# Fitting a Helical Minibinder to a Glaesserella parasuis Toxin

The site on this toxin from Glaesserella parasuis posed a problem of mixed chemistry. Its strands and loops presented aliphatic, aromatic and proline side chains alongside charged groups and exposed backbone. A binder had to cover the nonpolar surface without leaving polar groups cut off from water and unpaired.

Target sequence, possibly a single domain of the toxin: IISLRSLNTGEPVSNRSYARNDPREVQWRLVDAIVKNRRFVQFKVVDKEERCLVGDGGTLPCGQTDTLFRLVPTDTGAFILTEPNTGKCLTSENYGSYGFQNCLRTSSAEPSNIPSKHLWIIAPPFGPSRLL

Starting minibinder, 72 residues: MLSPEERERLRDSRRRIREAIKRIEELIENDPEALRRFLELIERSLASSPEVRSYLEAREIWVRIYEEFVRQ

Modelled complex:
């Protein structure tokens, strides 16, 4: 069980499947999914049967392709999450909104210059409302 | 302010992470169970970790996870 947090805001992704102040609202199980020999990840709602995170917010049944992500490690310790068919990056916006956007390419000489809005922290299931 | 020793530890950890990432990508590409093992290691390590209040604390856990995975 983990939490998924935007590096940009430090705030955890909510599944909106539990009552206010239930810790499971911001908890996920991190699982692999193999589809036609391609390797993806999914974020499953804890203790809910087969509900998985969708990149535009909310959840769908885990059998839906919209629940699949490609997990890309970075040298910052945070991750890029991409939409399998488009390669777009899961991107945090202000006030907790998310969506897939074209991944910003760095033009600097340093390969780790990825904007924080494209970066996601997989963190312990408990913690403050915002990581600093 | 970070001390000179703290700055050197961060530079060293980024180098170690970059080396580990190349190995992780190779393992996942070449071993169909590697992604599952990676995800299981992540969840187990984070479940046993103390409460994390900052990105820097989370990053230290991630360095250990990456290095442990490639050592397997």
């Amino acid at each position: 069980i983990i939490s998924l947090r935007s590096l940009n805001t430090g705030e955890p992704v909510s599944n909106r499947s539990y009552a206010r102040n239930d810790p499971r609202e911001v908890q996920w199980r991190l699982v692999d999914a193999i589809v036609k020999n391609r390797r993806f990840v999914q974020f499953k709602v804890v203790d809910k049967e087969e509900r998985c995170l969708v990149g535009d917010g909310g959840t769908l049944p885990c059998g839906q392709t919209d629940t699949l992500f490609r997990l890309v490690p970075t040298d910052t310790g945070a991750f890029i999450l991409t939409e399998p068919n488009t390669g777009k990056c899961l991107t945090s916006e202000n006030y907790g909104s998310y969506g897939f956007q074209n991944c910003l390419r760095t033009s600097s000489a340093e390969p780790s210059n990825i904007p924080s809005k494209h970066l996601w922290i997989i963190a312990p299931p408990f913690g403050p409302s915002r990581l600093l | 302010m970070l001390s000179p020793e703290e700055r050197e530890r961060l530079r060293d950890s980024r180098r170690r992470i970059r080396e580990a990432i190349k190995r992780i990508e190779e393992l996942i590409e070449n071993d169909p169970e590697a992604l599952r093992r990676f995800l299981e290691l992540i969840e187990r390590s984070l479940a046993s970790s103390p409460e994390v209040r900052s990105y820097l604390e989370a990053r230290e856990i991630w360095v250990r996870i990456y290095e442990e995975f490639v050592r397997q």

All structures and binding outcomes described here came from calculation, and none was measured. Each mutant was made from the template, meaning the best design up to that point, and all mutations were in the binder.

In the starting model, binder helix 1 lay against target Asp75, and helix 2 crossed the strand bearing target Arg29, Leu30 and Asp32. The following loop passed over target Pro124, and helix 3 reached target Phe79 and Ile121.

## 1. W62L

Predicted affinity rose with W62L. In helix 3, the tryptophan had rested on target Phe79 and Ile122 and hydrogen-bonded to the Ile122 backbone, whereas leucine touched target Gly77. Elsewhere, binder Phe38 reached target Leu71, and binder Tyr66 bonded to the Gly77 backbone. The smaller side chain may have let its neighbors settle closer. This mutant became the template.

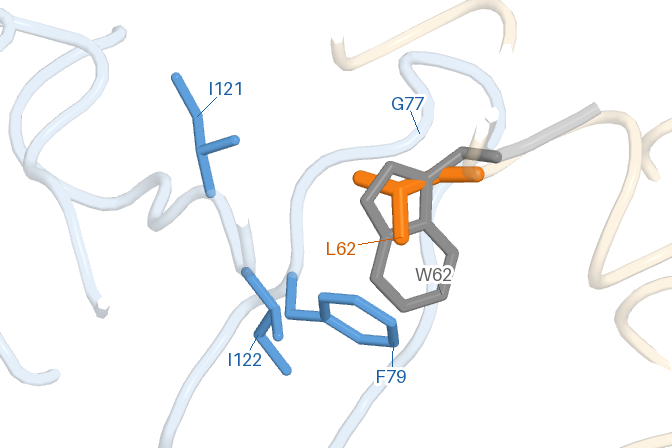
W62L, with the old side chain gray, the new one orange, and target Gly77, Phe79, Ile121 and Ile122 blue. The close-ups each come from a single predicted structure, whose polar contacts are dashed; the discussion ignores those that don't recur across predictions.

## 2. S54W and Y66W

The calculation strongly disfavored S54W with Y66W. Binder Ser54, in the loop, had only grazed target Leu131 and Leu132, while Tyr66 in helix 3 had covered target Pro73, Gly77 and Phe79. The mutant could not be placed reliably, so contacts offered no explanation, although two bulky indoles may have been hard to accommodate.

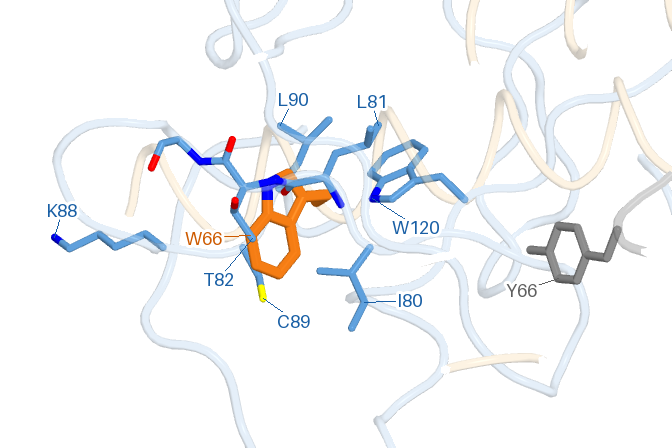
Y66W superimposed on the template's pose, with target residues including Ile80, Leu81 and Trp120.

## 3. A47S and Y66M

Together, A47S and Y66M were predicted to boost binding. In helix 2, Ala47 had lacked a steady partner, but serine hydrogen-bonded to the backbone of target Ile1. Binder Met66 kept contact with target Phe79 while giving up Pro73 and Gly77. The new bond may have outweighed those losses, though neither mutation was tested alone. Both were carried forward.

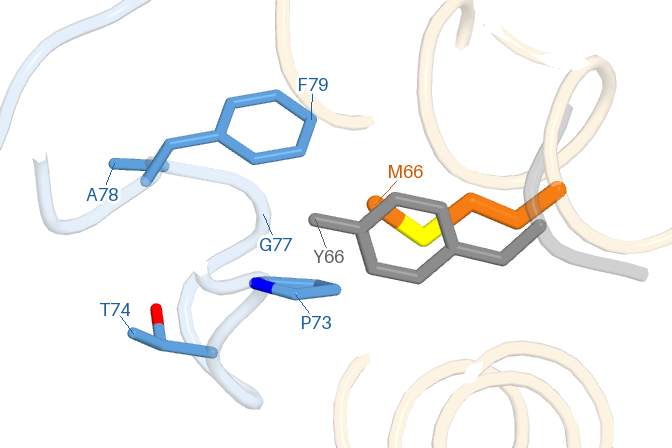
Y66M beside target Pro73, Gly77 and Phe79.

## 4. I17L, L35N and V52P

With I17L, L35N and V52P, predicted affinity fell. Binder residues 17 and 52 still touched target Asp75 and Pro124, respectively, and Asn35 in helix 2 stayed against target Arg39 while bonding to the Phe40 backbone. However, binder Phe38 lost target Leu71 and Phe79, and binder Leu39 lost target Leu30. Looser packing along helix 2 was a plausible cause.

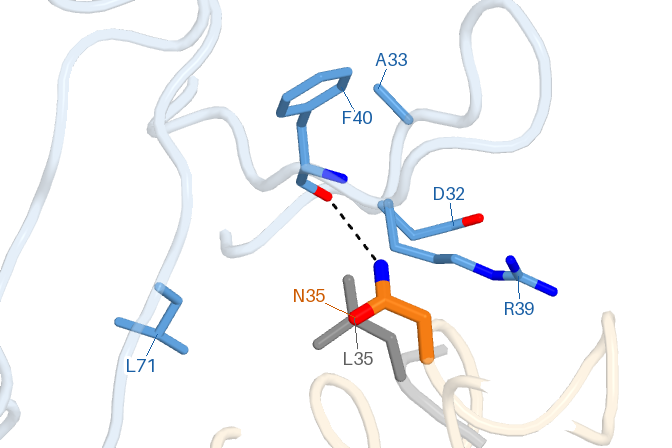
L35N near target Asp32, Arg39 and Phe40.

## 5. V52H

V52H was predicted to diminish binding greatly. The loop valine had sat against target Pro124, but histidine found no lasting contact, and the binder adopted a different pose. A compact aliphatic group probably suited the proline ring better than the larger, more polar imidazole.

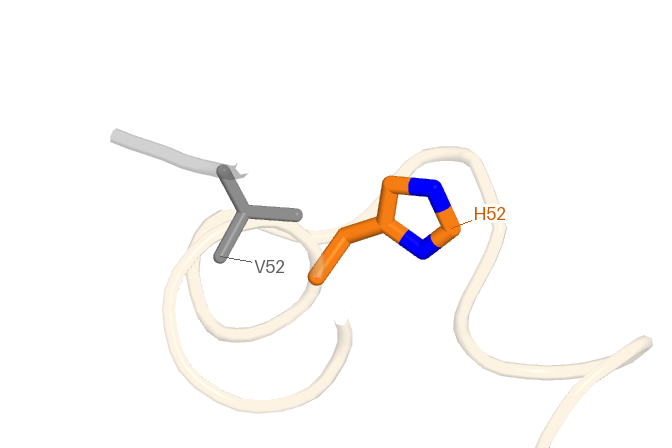
V52H, with the template superimposed on the mutant's pose.

## 6. L39R

L39R caused a steep fall in predicted affinity. Leu39, in helix 2, had contacted target Leu30, Asp32 and Val41. Arginine formed a salt bridge with Asp32 but left Val41, and binder Glu43 lost its bridge to target Arg29. The new ion pair apparently could not repay these losses and the cost of placing a charge among nonpolar groups.

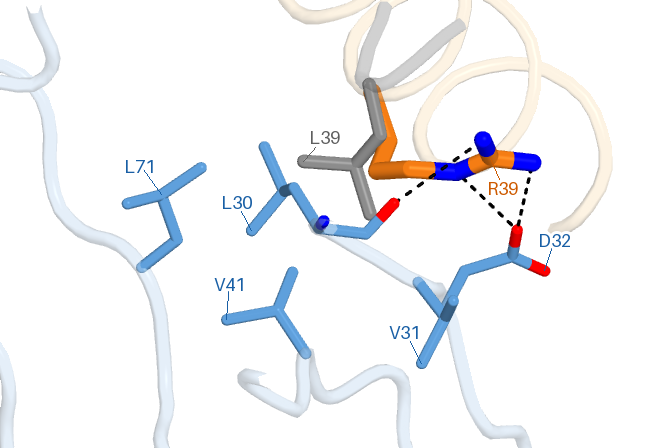
L39R among target Leu30, Val31, Asp32 and Val41.

## 7. Y55L

Y55L was heavily disfavored by the calculation. Tyr55, in helix 3, had lain against target Leu7 and Ile121 and bonded to the backbones of target Thr76 and Leu132. Leucine kept none of these contacts, the binder shifted, and its Glu43 parted from target Arg29. In this template, the tyrosine seemed to anchor the pose.

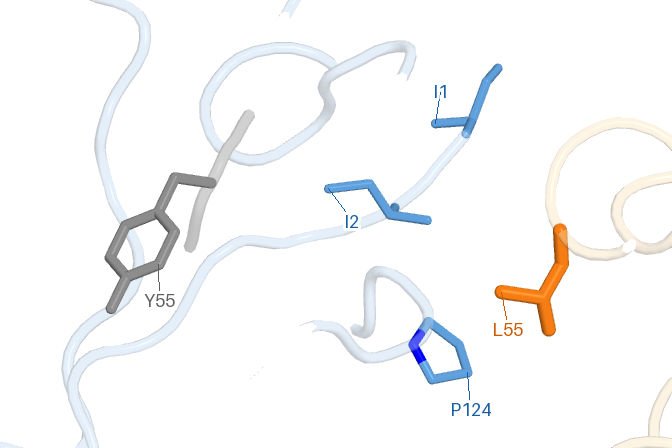
Y55L with target Ile1, Ile2 and Pro124, the template superimposed on the mutant's pose.

## 8. L46D and E51Q

Combining L46D and E51Q sharply lowered predicted affinity. Leu46, in helix 2, had nestled among target Ile2, Ile122, Ala123 and Pro124, while binder Glu51 had touched target Phe126 and Gly127. No dependable pose emerged. Burying a carboxylate in a hydrophobic patch was the likelier problem, but the two effects were not separated.

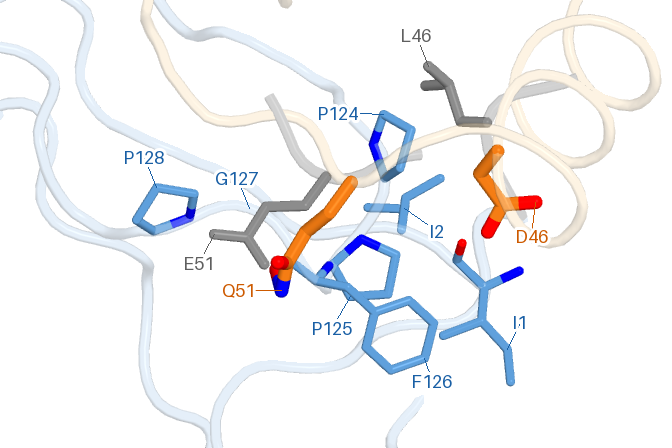
L46D and E51Q with target Ile2, Pro124, Phe126 and Gly127.

## 9. I17L and M66Y

I17L with M66Y left predicted affinity essentially unchanged. In helix 1, leucine met target Asp75 as isoleucine had. Binder Tyr66 kept target Phe79 and added Pro73, without evident benefit to the pair. The template was retained.

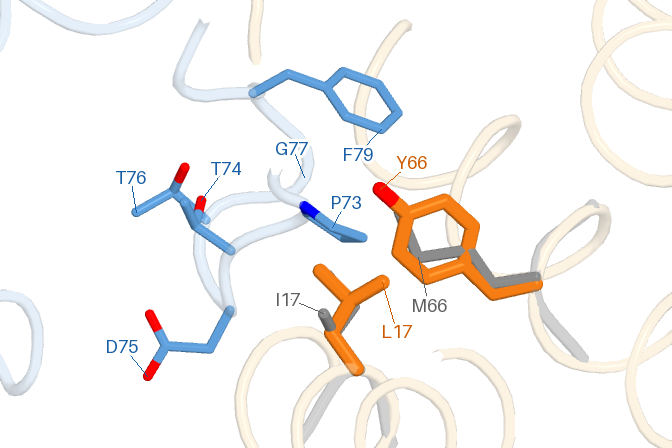
M66Y and I17L near target Pro73, Asp75 and Phe79.

## 10. E51D, A58T and M66I

The mutant carrying E51D, A58T and M66I was disfavored by the calculation. In helix 3, Thr58 engaged target Ile121 and Ala123, where alanine had made little contact. However, the shorter binder Asp51 no longer reached target Phe126 or Gly127, and binder Ile66 left target Phe79. The bridge from binder Glu43 to target Arg29 also broke, and the losses presumably outweighed the gains.

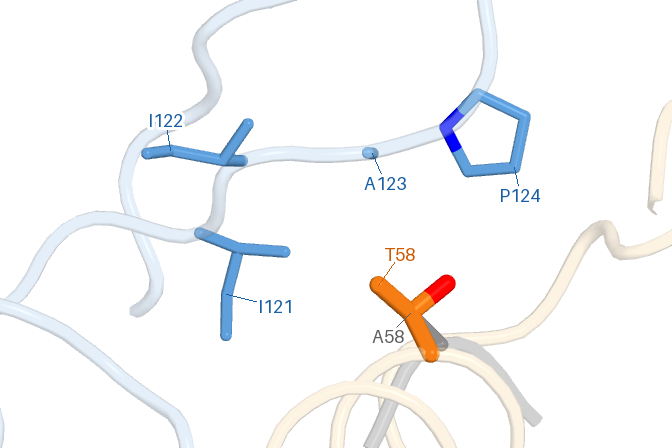
A58T beside target Ile121, Ile122, Ala123 and Pro124.

## 11. L35N, S49A and Y55L

When L35N, S49A and Y55L were combined, predicted affinity rose. Binder Asn35 hydrogen-bonded to target Asp32 and the Phe40 backbone, while loop residue 49 loosened its contact with target Pro124. Binder Leu55 lacked tyrosine's bond to target Thr76, but this time it kept the backbone bond to Leu132 and settled among target Leu7, Gly10, Ile121, Leu131 and Leu132.

Y55L had been disfavored alone, and L35N in other company, so context evidently mattered. Ala49 may have let the loop adjust, but its role was not isolated. All three entered the template.

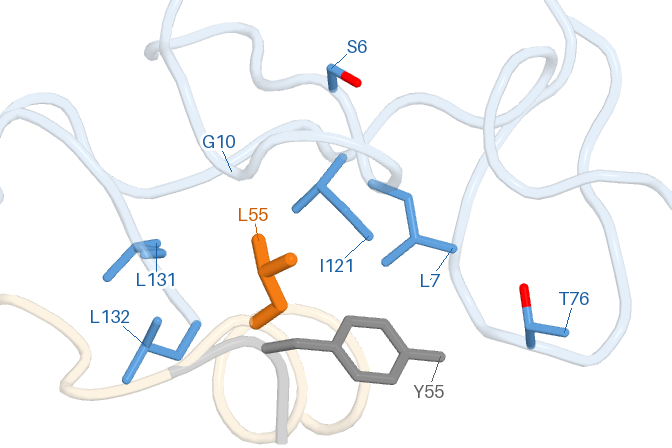
Y55L among target Leu7, Gly10, Ile121, Leu131 and Leu132.

## 12. R36E and S47R

R36E and S47R, both in helix 2, were predicted to diminish binding. Binder Glu36 put a negative charge beside target Asp32, where arginine had offered a positive one. Binder Arg47 only brushed target Ile1, losing serine's hydrogen bond. Either change could have contributed.

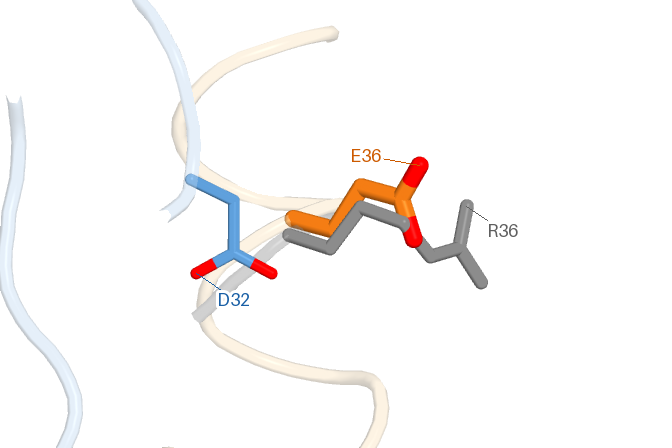
R36E next to target Asp32.

## 13. R18K, F38A and A58K

Predicted affinity fell steeply with R18K, F38A and A58K. Arg18, in helix 1, had formed a salt bridge with target Asp75, binder Phe38 had met target Phe79, and binder Ala58 had lain near target Ile121 and Ala123. Without a reliable pose the cause remained uncertain, though removing an aromatic contact and adding charge near nonpolar residues were both plausible costs.

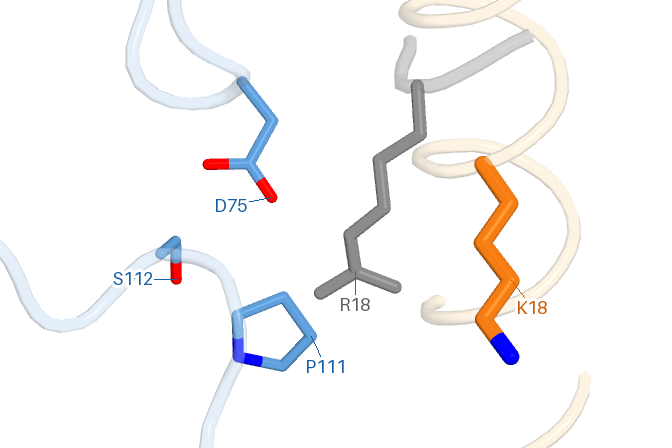
R18K superimposed on the template's pose, with target Asp75, Pro111 and Ser112.

## 14. P32N and L55F

The pairing of P32N and L55F was strongly disfavored by the calculation. Pro32, in helix 2, had only skimmed target Ile34 and Arg39, whereas binder Leu55 had fitted closely around target Leu7 and Leu132. The mutant's placement was unresolved. A rigid phenyl ring may have fitted poorly, or losing proline may have altered the helix.

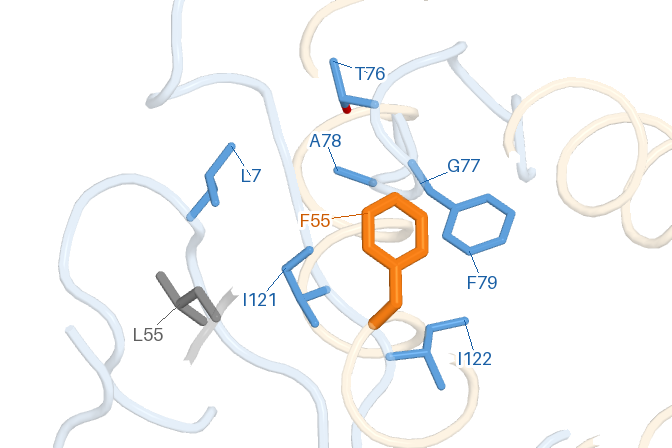
L55F superimposed on the template's pose, with target Leu7, Thr76, Phe79 and Ile121.

## 15. I21A and M66F

The calculation favored I21A with M66F. In helix 1, Ala21 kept target Pro73 and Thr74 but released Asp75. Binder Ile24 and Glu25 now reached Pro73, and Glu25 formed a salt bridge with target Arg70. Binder Phe66 covered target Pro73, Gly77 and Phe79, as methionine had in the current template. Alanine may have let helix 1 approach more closely, although either mutation could have supplied the gain. Both were kept.

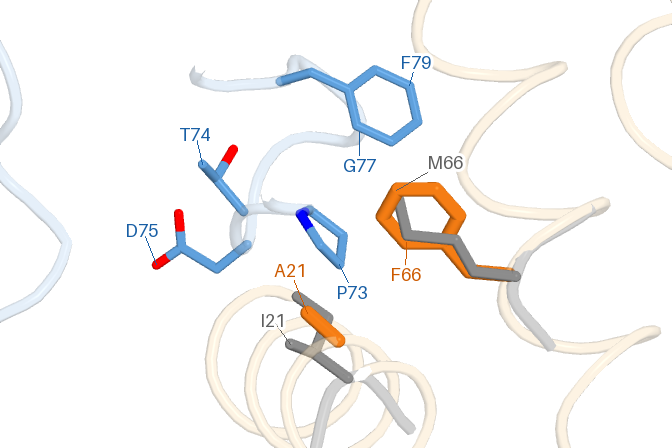
M66F and I21A around target Pro73, Thr74, Asp75, Gly77 and Phe79.

## 16. E29Y, E43D and S54I

E29Y, E43D and S54I together lowered predicted affinity. Binder residue 29 exchanged a backbone hydrogen bond to target Arg39 for contacts with target Arg38 and Arg70, while binder residue 54 stayed peripheral. In helix 2, Asp43 kept its bond to target Ile1 but lost the Arg29 salt bridge and the Leu30 backbone bond. Aspartate was probably too short to span these partners.

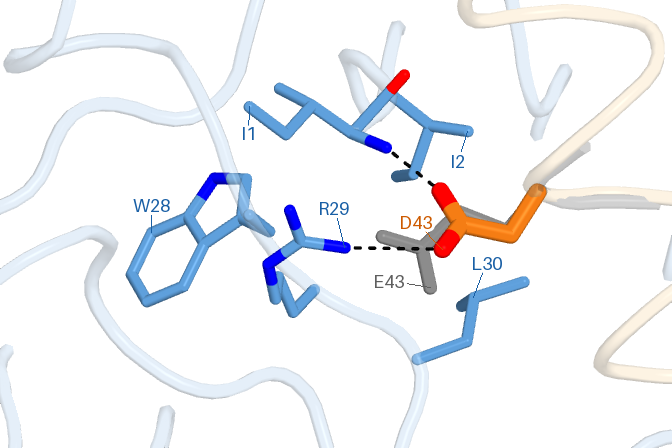
E43D near target Ile1, Ile2, Arg29 and Leu30.

## The resulting design

Mutant 15 was the best overall, with a confidently modelled interface and predicted affinity far above that of the starting design. It differed from the start by I21A, L35N, A47S, S49A, Y55L, W62L and Y66F.

Final sequence: MLSPEERERLRDSRRRIREAAKRIEELIENDPEANRRFLELIERSLSSAPEVRSLLEAREILVRIFEEFVRQ

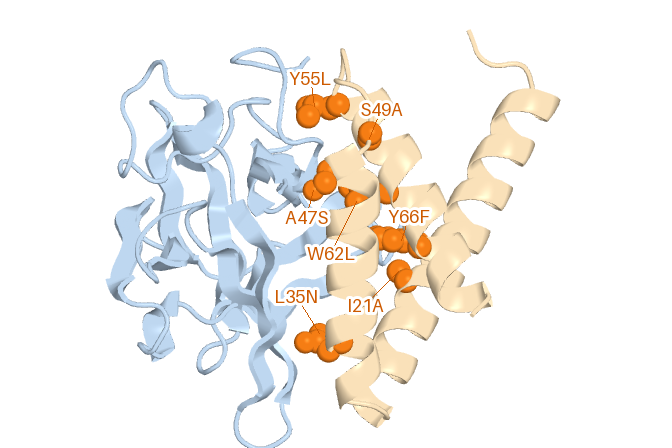
The final complex, with the target pale blue, the binder pale orange and the side chains that differ from the start as orange spheres.

## What the target asks of a binder

The predictions favored a nonpolar core. Binder Leu39 lay against target Val41, binder Leu46 and Val52 around target Pro124, and binder Phe38, Leu62 and Phe66 around target Phe79. Single mutations supported leucine over arginine at 39, valine over histidine at 52, and leucine over tryptophan at 62. Position 66 accepted methionine, tyrosine or phenylalanine, the last alongside Ala21. Leucine at 55 was favored only together with Asn35 and Ala49.

Around this core, favored designs matched the target's polar groups. Binder Arg14 and Arg18 paired with target Asp75, binder Glu25 with target Arg70, and binder Glu43 with target Arg29, while binder Asn35 and Ser47 bonded to target backbone.

The calculations argued most directly against charged or polar replacements in the core, even one that formed a new salt bridge. Combined mutants also suggested avoiding aspartate at 43 or 46, an acid at 36 facing target Asp32, and paired tryptophans at 54 and 66.